# Fitting a minibinder to TsaE

A surface that mixes charges, exposed backbone and small greasy patches poses an awkward chemical problem: every polar group a binder covers loses water and needs something in return. Here a 94-residue minibinder meets such a surface on the tRNA threonylcarbamoyladenosine biosynthesis protein TsaE from Bacteroidota. All structures and outcomes below are computed, not measured.

Target: MEWICTDLSQLDSISAEIIKLSKSKKIAFHASMGAGKTTLIKSICKELKVIDVVKSPTFSIVNEYISEINGKIYHFDFYRLEDKSEAYDIGVESYFDSSAYSFVEWPSLIGDLLPSDFAHIYIDVEKEKRIIKLVFND

Starting binder: GNRERIRELARELERLREEFKRAAEEYERTASRIRDPEKRRKLLQRAKFLKEDAEIIKKQLEEVDPDSSWAVEELEANVEFFERYLERLRRKLR

A model of the two together, with the target as the first chain:
Amino acid sequence: MEWICTDLSQLDSISAEIIKLSKSKKIAFHASMGAGKTTLIKSICKELKVIDVVKSPTFSIVNEYISEINGKIYHFDFYRLEDKSEAYDIGVESYFDSSAYSFVEWPSLIGDLLPSDFAHIYIDVEKEKRIIKLVFND
Amino acid sequence: GNRERIRELARELERLREEFKRAAEEYERTASRIRDPEKRRKLLQRAKFLKEDAEIIKKQLEEVDPDSSWAVEELEANVEFFERYLERLRRKLR
Repeated sequence: MEWICTDLSQLDSISAEIIKLSKSKKIAFHASMGAGKTTLIKSICKELKVIDVVKSPTFSIVNEYISEINGKIYHFDFYRLEDKSEAYDIGVESYFDSSAYSFVEWPSLIGDLLPSDFAHIYIDVEKEKRIIKLVFND
Repeated sequence: GNRERIRELARELERLREEFKRAAEEYERTASRIRDPEKRRKLLQRAKFLKEDAEIIKKQLEEVDPDSSWAVEELEANVEFFERYLERLRRKLR
């Protein structure tokens, strides 16, 4: 499943389709720095009626949001994770085992701590457009 | 219309690039006083990451396309991200 995003205004409809088509509430985001991972997560959270300000986590590796229609949502950012024990220490397994949405930026940095049943979003930058791809592991 | 905003954001990124380089030097100086090999290794790893991030910022500044409809959004996202990450690392140093 693939979308071509040439303008930021298209993110709302793309986000609505991601929510509809994703087989999992656990979504890992794969993209380079500045490609729009956090921007897309903000748009998805808007579609889920999140009432909090959505931004990259700064101190705790994880932010918790309240969605008016889905309860709690967890947003992780593992950029420059020093040791997998940091992820263990915040209890990522419990978050991923919950029924809540989990959005994970920089998922490769936690390796096999990421369950195999996550949905995966890839964002590729091609000049002024973004190619957004939703992929599932079977 | 957004060229002045792009120039403002580029100045912010250049300031952040210099702050990352200074923070890396702080981590290196601190590591030189630490005898515990594991503590010293962690501090040097943070310094290495901060230097790499300074080079990432430099590359982003070189690759800005002022005619791209995404330019302001990309630059704002980059400033926000690196400001938060630097703040996180400065708290760990204290």

The binder's second helix faces target Y79, R80 and E82, while its third runs from target L8 past M33 to F59. A script picks the changes, and each variant is compared with the working design, the best so far.

## W70F and R91M

Do W70F and R91M strengthen or weaken the complex? They are predicted to strengthen it, and both carry forward.

On the third helix, phenylalanine keeps tryptophan's contacts with target C5, L8 and R130 and adds T6 and D7, so the smaller ring may fit more comfortably. Methionine lies against target F59, as arginine did. Either change could be responsible.

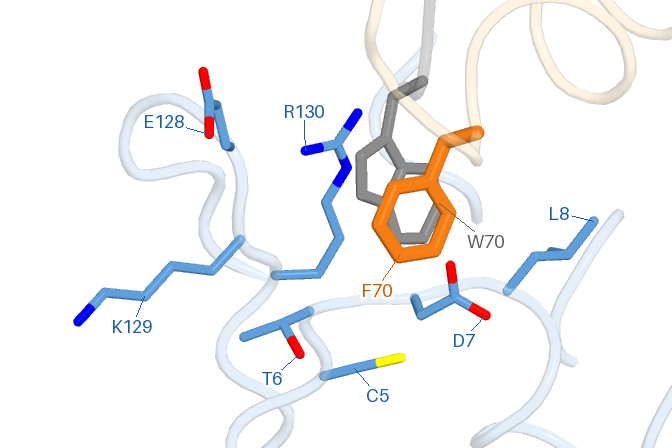
W70F beside target C5, L8 and R130, with the old side chain gray, the new one orange and target residues blue. Throughout, dashed lines are the polar contacts of just the one model drawn; only those that persist from model to model count as bonds in the text.

## F81I and Y85T

Are F81I and Y85T favourable for binding? No, the prediction is strongly unfavourable.

Binder F81 rested on target M33 and Y79, and binder Y85 on target Y79 and R80. Shorter, branched side chains probably cannot cover this patch, though the variant has no reliable pose to inspect.

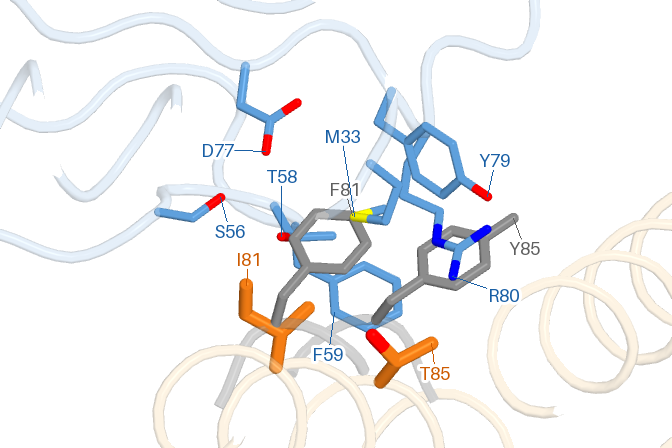
F81I and Y85T near target M33, Y79 and R80.

## F49W

Does F49W damage the interface? No, predicted binding benefits, and the change stays.

On the second helix, phenylalanine touched only target R80. Tryptophan also reaches target E82 and adds a backbone hydrogen bond with R80. Its broader ring plausibly covers these long side chains better, outweighing a lost salt bridge between binder K92 and target E86.

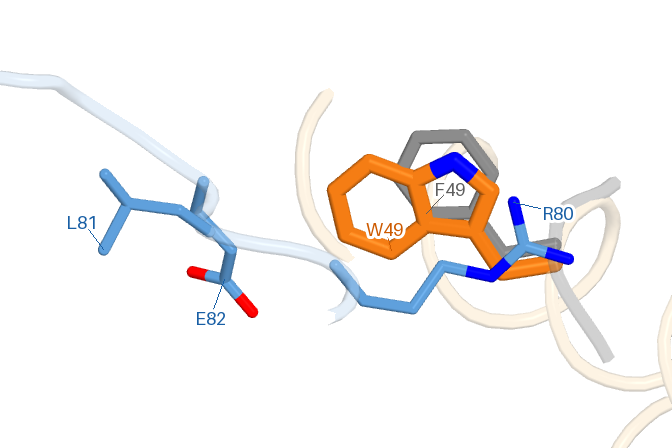
F49W beside target R80, L81 and E82.

## E87D and R88K

Do E87D and R88K improve affinity over the working design? No, predicted affinity is about equal, and neither is kept.

Both preserve charge near the third helix's end. Aspartate mostly loses glutamate's contact with target F59. Lysine retains arginine's hydrogen bond to the target backbone at T58 but drops the one at Y79. These losses appear tolerable here.

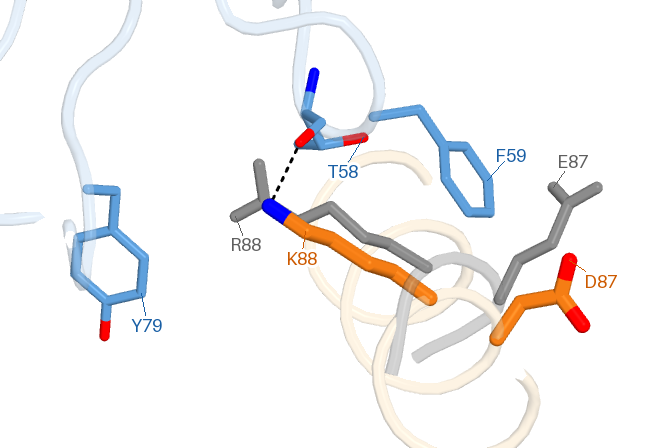
E87D and R88K near target T58, F59 and Y79.

## W49D, D65E and F70Y

Would you expect W49D, D65E and F70Y to loosen the binder's hold? Yes, the modelled hold is far looser.

Binder D49 gains a salt bridge to target R80 but leaves E82, and loop residue E65 pairs with target R130. Tyrosine shifts from target T6 and D7 toward L11 and T39. The new charge pairs may be poor compensation for losing tryptophan's surface and accommodating a hydroxyl.

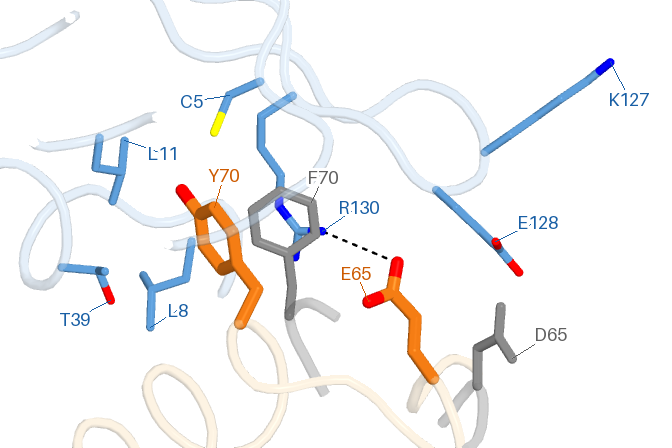
F70Y and D65E near target L8, L11, E128 and R130.

## W49F, F81R and Y85A

Do W49F, F81R and Y85A strengthen or weaken the complex? They weaken it greatly in the prediction.

Binder R81 keeps phenylalanine's neighbours, hydrogen-bonds to target T38 and pairs with E105. But alanine gives up tyrosine's packing on target R80, and position 49 surrenders its earlier gains. Reduced aromatic cover around target R80 is a plausible cost.

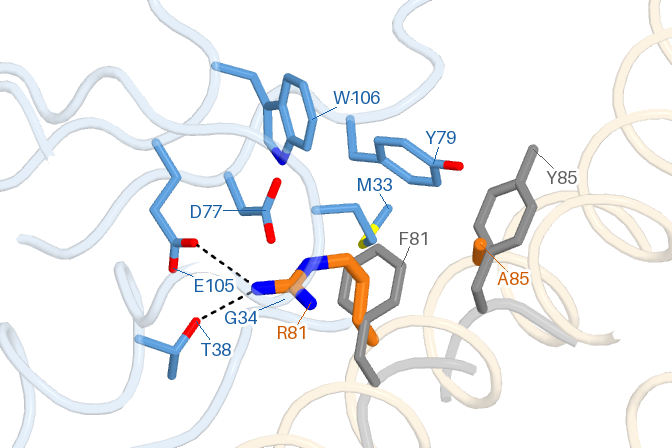
F81R and Y85A near target T38, Y79 and E105.

## R46N, Q60S and F70Q

Are R46N, Q60S and F70Q favourable changes? No, they are computed to be highly unfavourable, with no dependable binding arrangement.

Asparagine cannot reproduce binder R46's salt bridge to target E82, and glutamine replaces the ring beside target L8 with a polar group. Binder Q60 only grazed target M33 and G34, making it a less likely culprit.

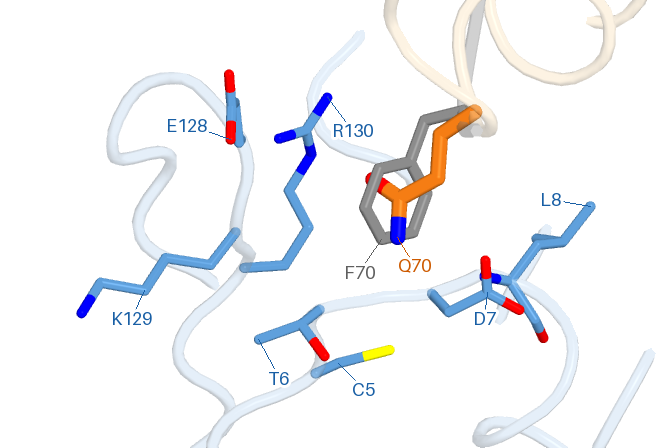
F70Q, laid onto the earlier design's pose, near target C5, L8 and R130.

## E74N

Does E74N damage the interface? Yes, predicted binding suffers.

This third-helix glutamate formed a salt bridge with target R130. Shorter, neutral asparagine only brushes R130 and G34. The likely cost is losing a charge pair with nothing to replace it.

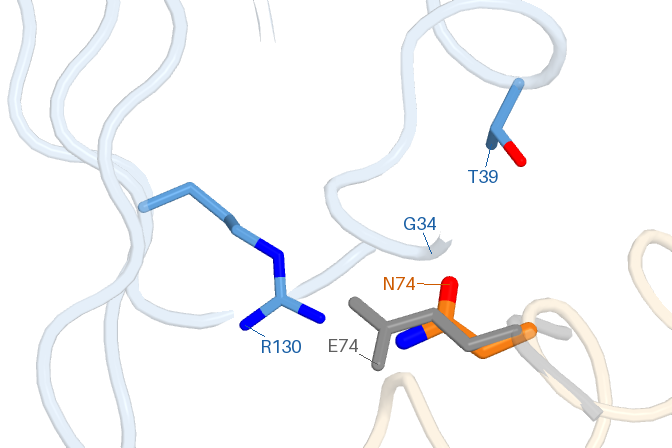
E74N near target G34, T39 and R130.

## S69Q, N78E and E87Q

Do S69Q, N78E and E87Q offer better affinity? No, predicted affinity is poorer.

In the binder's loop, position 69 trades a hydrogen bond with target D7 for one to the T6 backbone. Binder E78 presses against target G34, which asparagine hardly reached, and Q87 leaves target F59. The contacts reveal no clear cause.

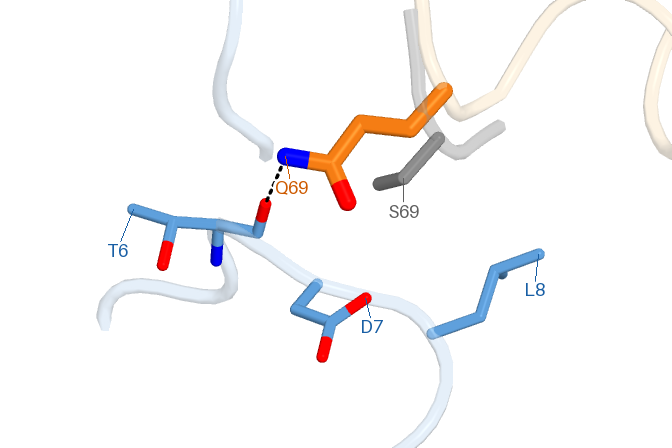
S69Q beside target T6, D7 and L8.

## E74D, A77Y and Y85N

Would you expect E74D, A77Y and Y85N to loosen the hold? Yes, it loosens in the model.

Aspartate preserves the bridge to target R130, while asparagine touches target Y79 instead of R80. Binder Y77 meets target T38, where alanine only skimmed T39, and binder E73 loses its hydrogen bond to T39. Added bulk at 77 or reduced bulk at 85 could be to blame.

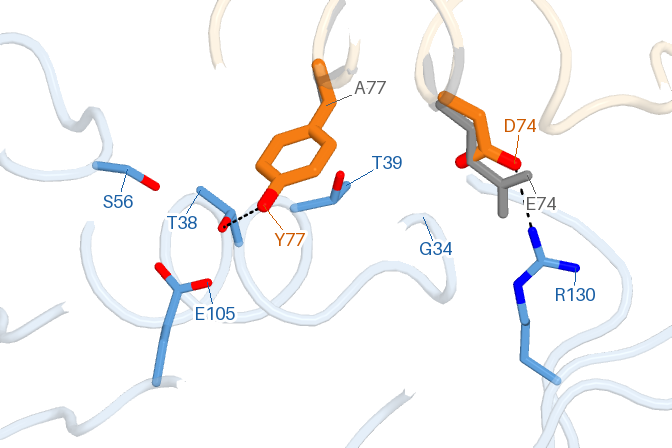
E74D and A77Y near target T38, T39 and R130.

## E73Q and F81Y

Do E73Q and F81Y strengthen or weaken the complex? They are predicted to weaken it.

Glutamine keeps glutamate's contacts with target L8 and T39. Tyrosine retains target M33 and Y79 and adds hydrogen bonds to target D77 and W106. Binder S69 stops packing against target D7, but the contacts otherwise leave the decline unexplained.

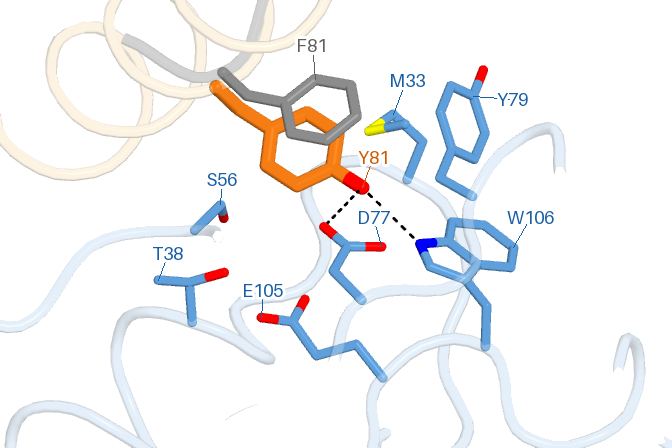
F81Y among target M33, D77, Y79 and W106.

## F70L, E73D and R84Y

Are F70L, E73D and R84Y favourable for binding? No, the modelled effect is severely unfavourable.

Leucine keeps only target L8 from the ring's neighbours, and aspartate falls short of target T39. Tyrosine removes a like-charge encounter with target K55 and hydrogen-bonds to the S60 backbone. That relief seemingly cannot offset the thinner contact at the third helix's start.

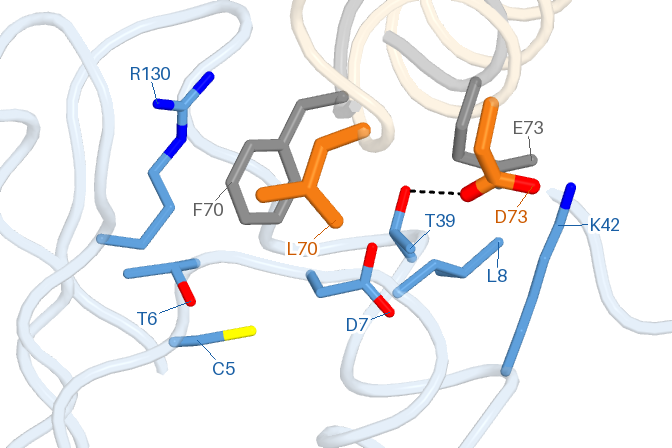
F70L and E73D near target L8, T39 and R130.

## E52Q, F70E and K92L

Do E52Q, F70E and K92L damage the interface? Yes, predicted binding suffers badly, and the binder's placement becomes uncertain.

Binder E52 and K92 lose the charges that paired with target R80 and E82, respectively. Glutamate also replaces the ring against target C5 and L8, probably a poor setting for an acid. These costs cannot be separated.

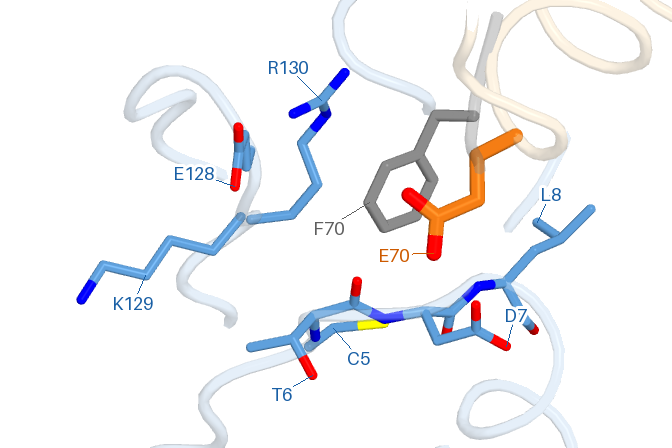
F70E, laid onto the earlier design's pose, near target C5, L8 and R130.

## E74Q, A77E and N78I

Do E74Q, A77E and N78I give better affinity? Yes, predicted affinity improves, and all three join the working design.

Where alanine did little, binder E77 hydrogen-bonds to the target backbone at G36, T38 and T39. A glycine-rich loop leading into a helix exposes NH groups that can cradle a carboxylate. Binder Q74 and I78 settle against target G34.

Position 74 again loses its bridge to target R130, but now binder E73 takes over, which may explain the contrast with E74N. Binder E77 is an appealing explanation for the gain, though it is never tested alone.

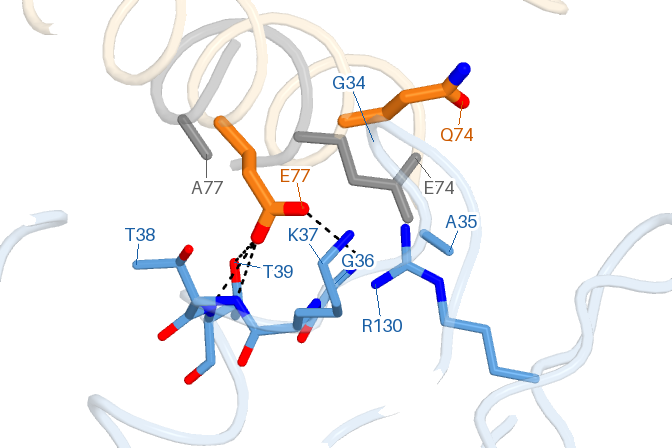
A77E and E74Q beside target G34 through T39 and R130.

## F70V, Q74R and E77K

Would you expect F70V, Q74R and E77K to loosen the hold? Yes, drastically in the prediction, which finds no trustworthy pose.

Lysine cannot accept the target loop's hydrogen bonds as glutamate did. Arginine replaces the glutamine on target G34, bringing positive charge near R130, and valine offers target L8 little surface. Each could contribute.

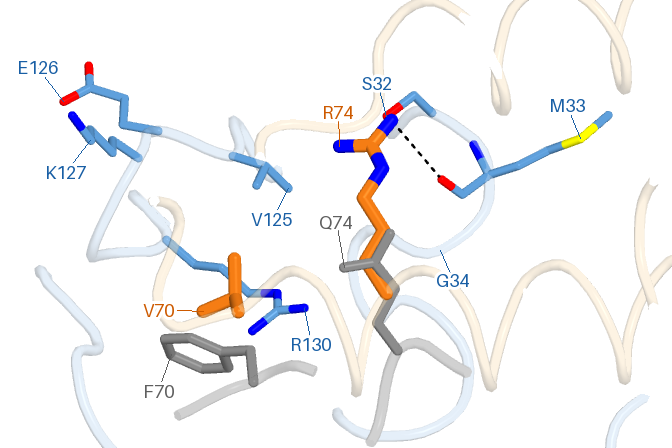
F70V and Q74R near target M33, G34 and R130.

## E52Q, F81Q and M91R

Do E52Q, F81Q and M91R strengthen or weaken the complex? They strengthen it in the model, and all are kept.

Binder Q81 still touches target M33 and Y79 while hydrogen-bonding to target D77 and W106. Binder Q52 exchanges its salt bridge with target R80 for a hydrogen bond, and the restored R91 leaves target F59 for the S56 backbone. Binder R84 moves away from like-charged target K55.

Tyrosine at 81 made hydrogen bonds to the same partners in a poorer variant, so those bonds alone cannot explain this gain.

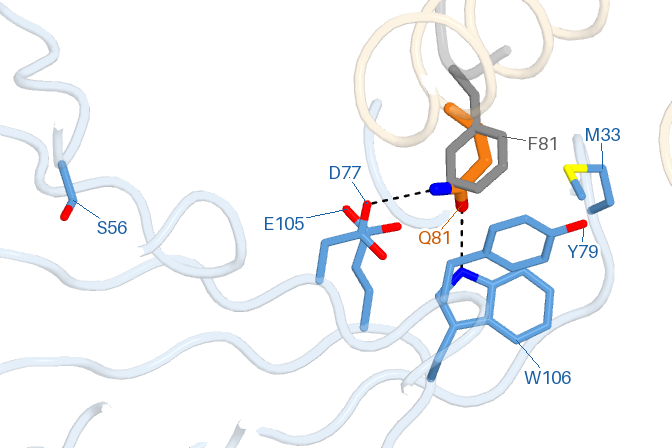
F81Q among target M33, D77, Y79 and W106.

## E73P and E87R

Are E73P and E87R favourable changes? They are predicted to be neutral, and the working design stands.

Proline keeps contact with target L8 but loses T39 and the bridge to R130. Arginine abandons glutamate's pairing with target K55. The contacts do not explain why these losses cost so little.

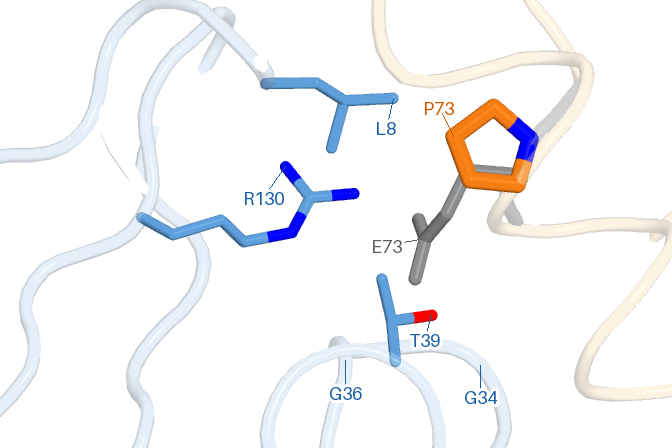
E73P near target L8, T39 and R130.

## F70L and R88K

Do F70L and R88K damage the interface? Yes, predicted binding suffers, so both are dropped.

Leucine loses the ring's packing on target C5 and L8. Binder R88 by now hydrogen-bonds to the target backbone at D77, Y79 and R80, whereas lysine merely grazes T58 and F59. R88K was tolerated earlier alongside E87D, so either arginine's role has grown or leucine bears the cost.

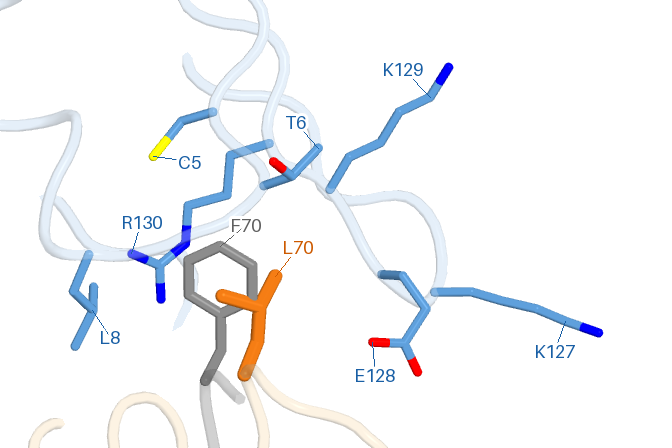
F70L near target C5, L8, K129 and R130.

## The resulting design

The best design overall carries F49W, E52Q, W70F, E74Q, A77E, N78I and F81Q. Its interface is confidently modelled, and its predicted binding is far better than the starting binder's.

Final binder: GNRERIRELARELERLREEFKRAAEEYERTASRIRDPEKRRKLLQRAKWLKQDAEIIKKQLEEVDPDSSFAVEQLEEIVEQFERYLERLRRKLR

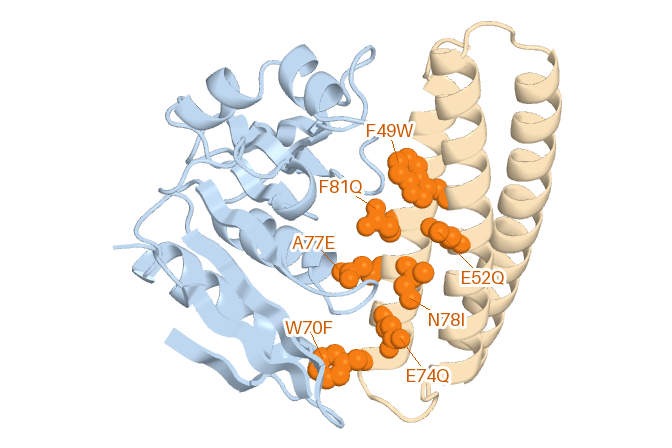
The final complex, with the target pale blue, the binder pale orange and side chains that differ from the start as orange spheres.

## What this target wants

The predictions favor broad rings at separated sites: tryptophan at binder position 49 over target R80 and E82, phenylalanine at 70 against target C5 and L8, and tyrosine at 85 on target Y79 and R80. Only the preference at 49 rests on a single change.

Between them, the favored design places polar groups precisely. Glutamate at 77 meets the target's backbone from A35 to T39, flanked by Q74 and I78 against target G34. Glutamine at 81 reaches target D77 and W106, and arginine at 88 engages nearby backbone. Binder R46 and D53 pair with target E82 and R80, while position 87 appears more forgiving.

The predictions argue against replacing the phenylalanine at 70 with smaller or more polar residues, shrinking 49 or 85, putting positive charge at 77, or removing the acid at 74 without compensation. Most of these warnings come from combined changes. Extra salt bridges and hydrogen bonds also appear in poorer variants, so weigh each new contact against the packing it displaces.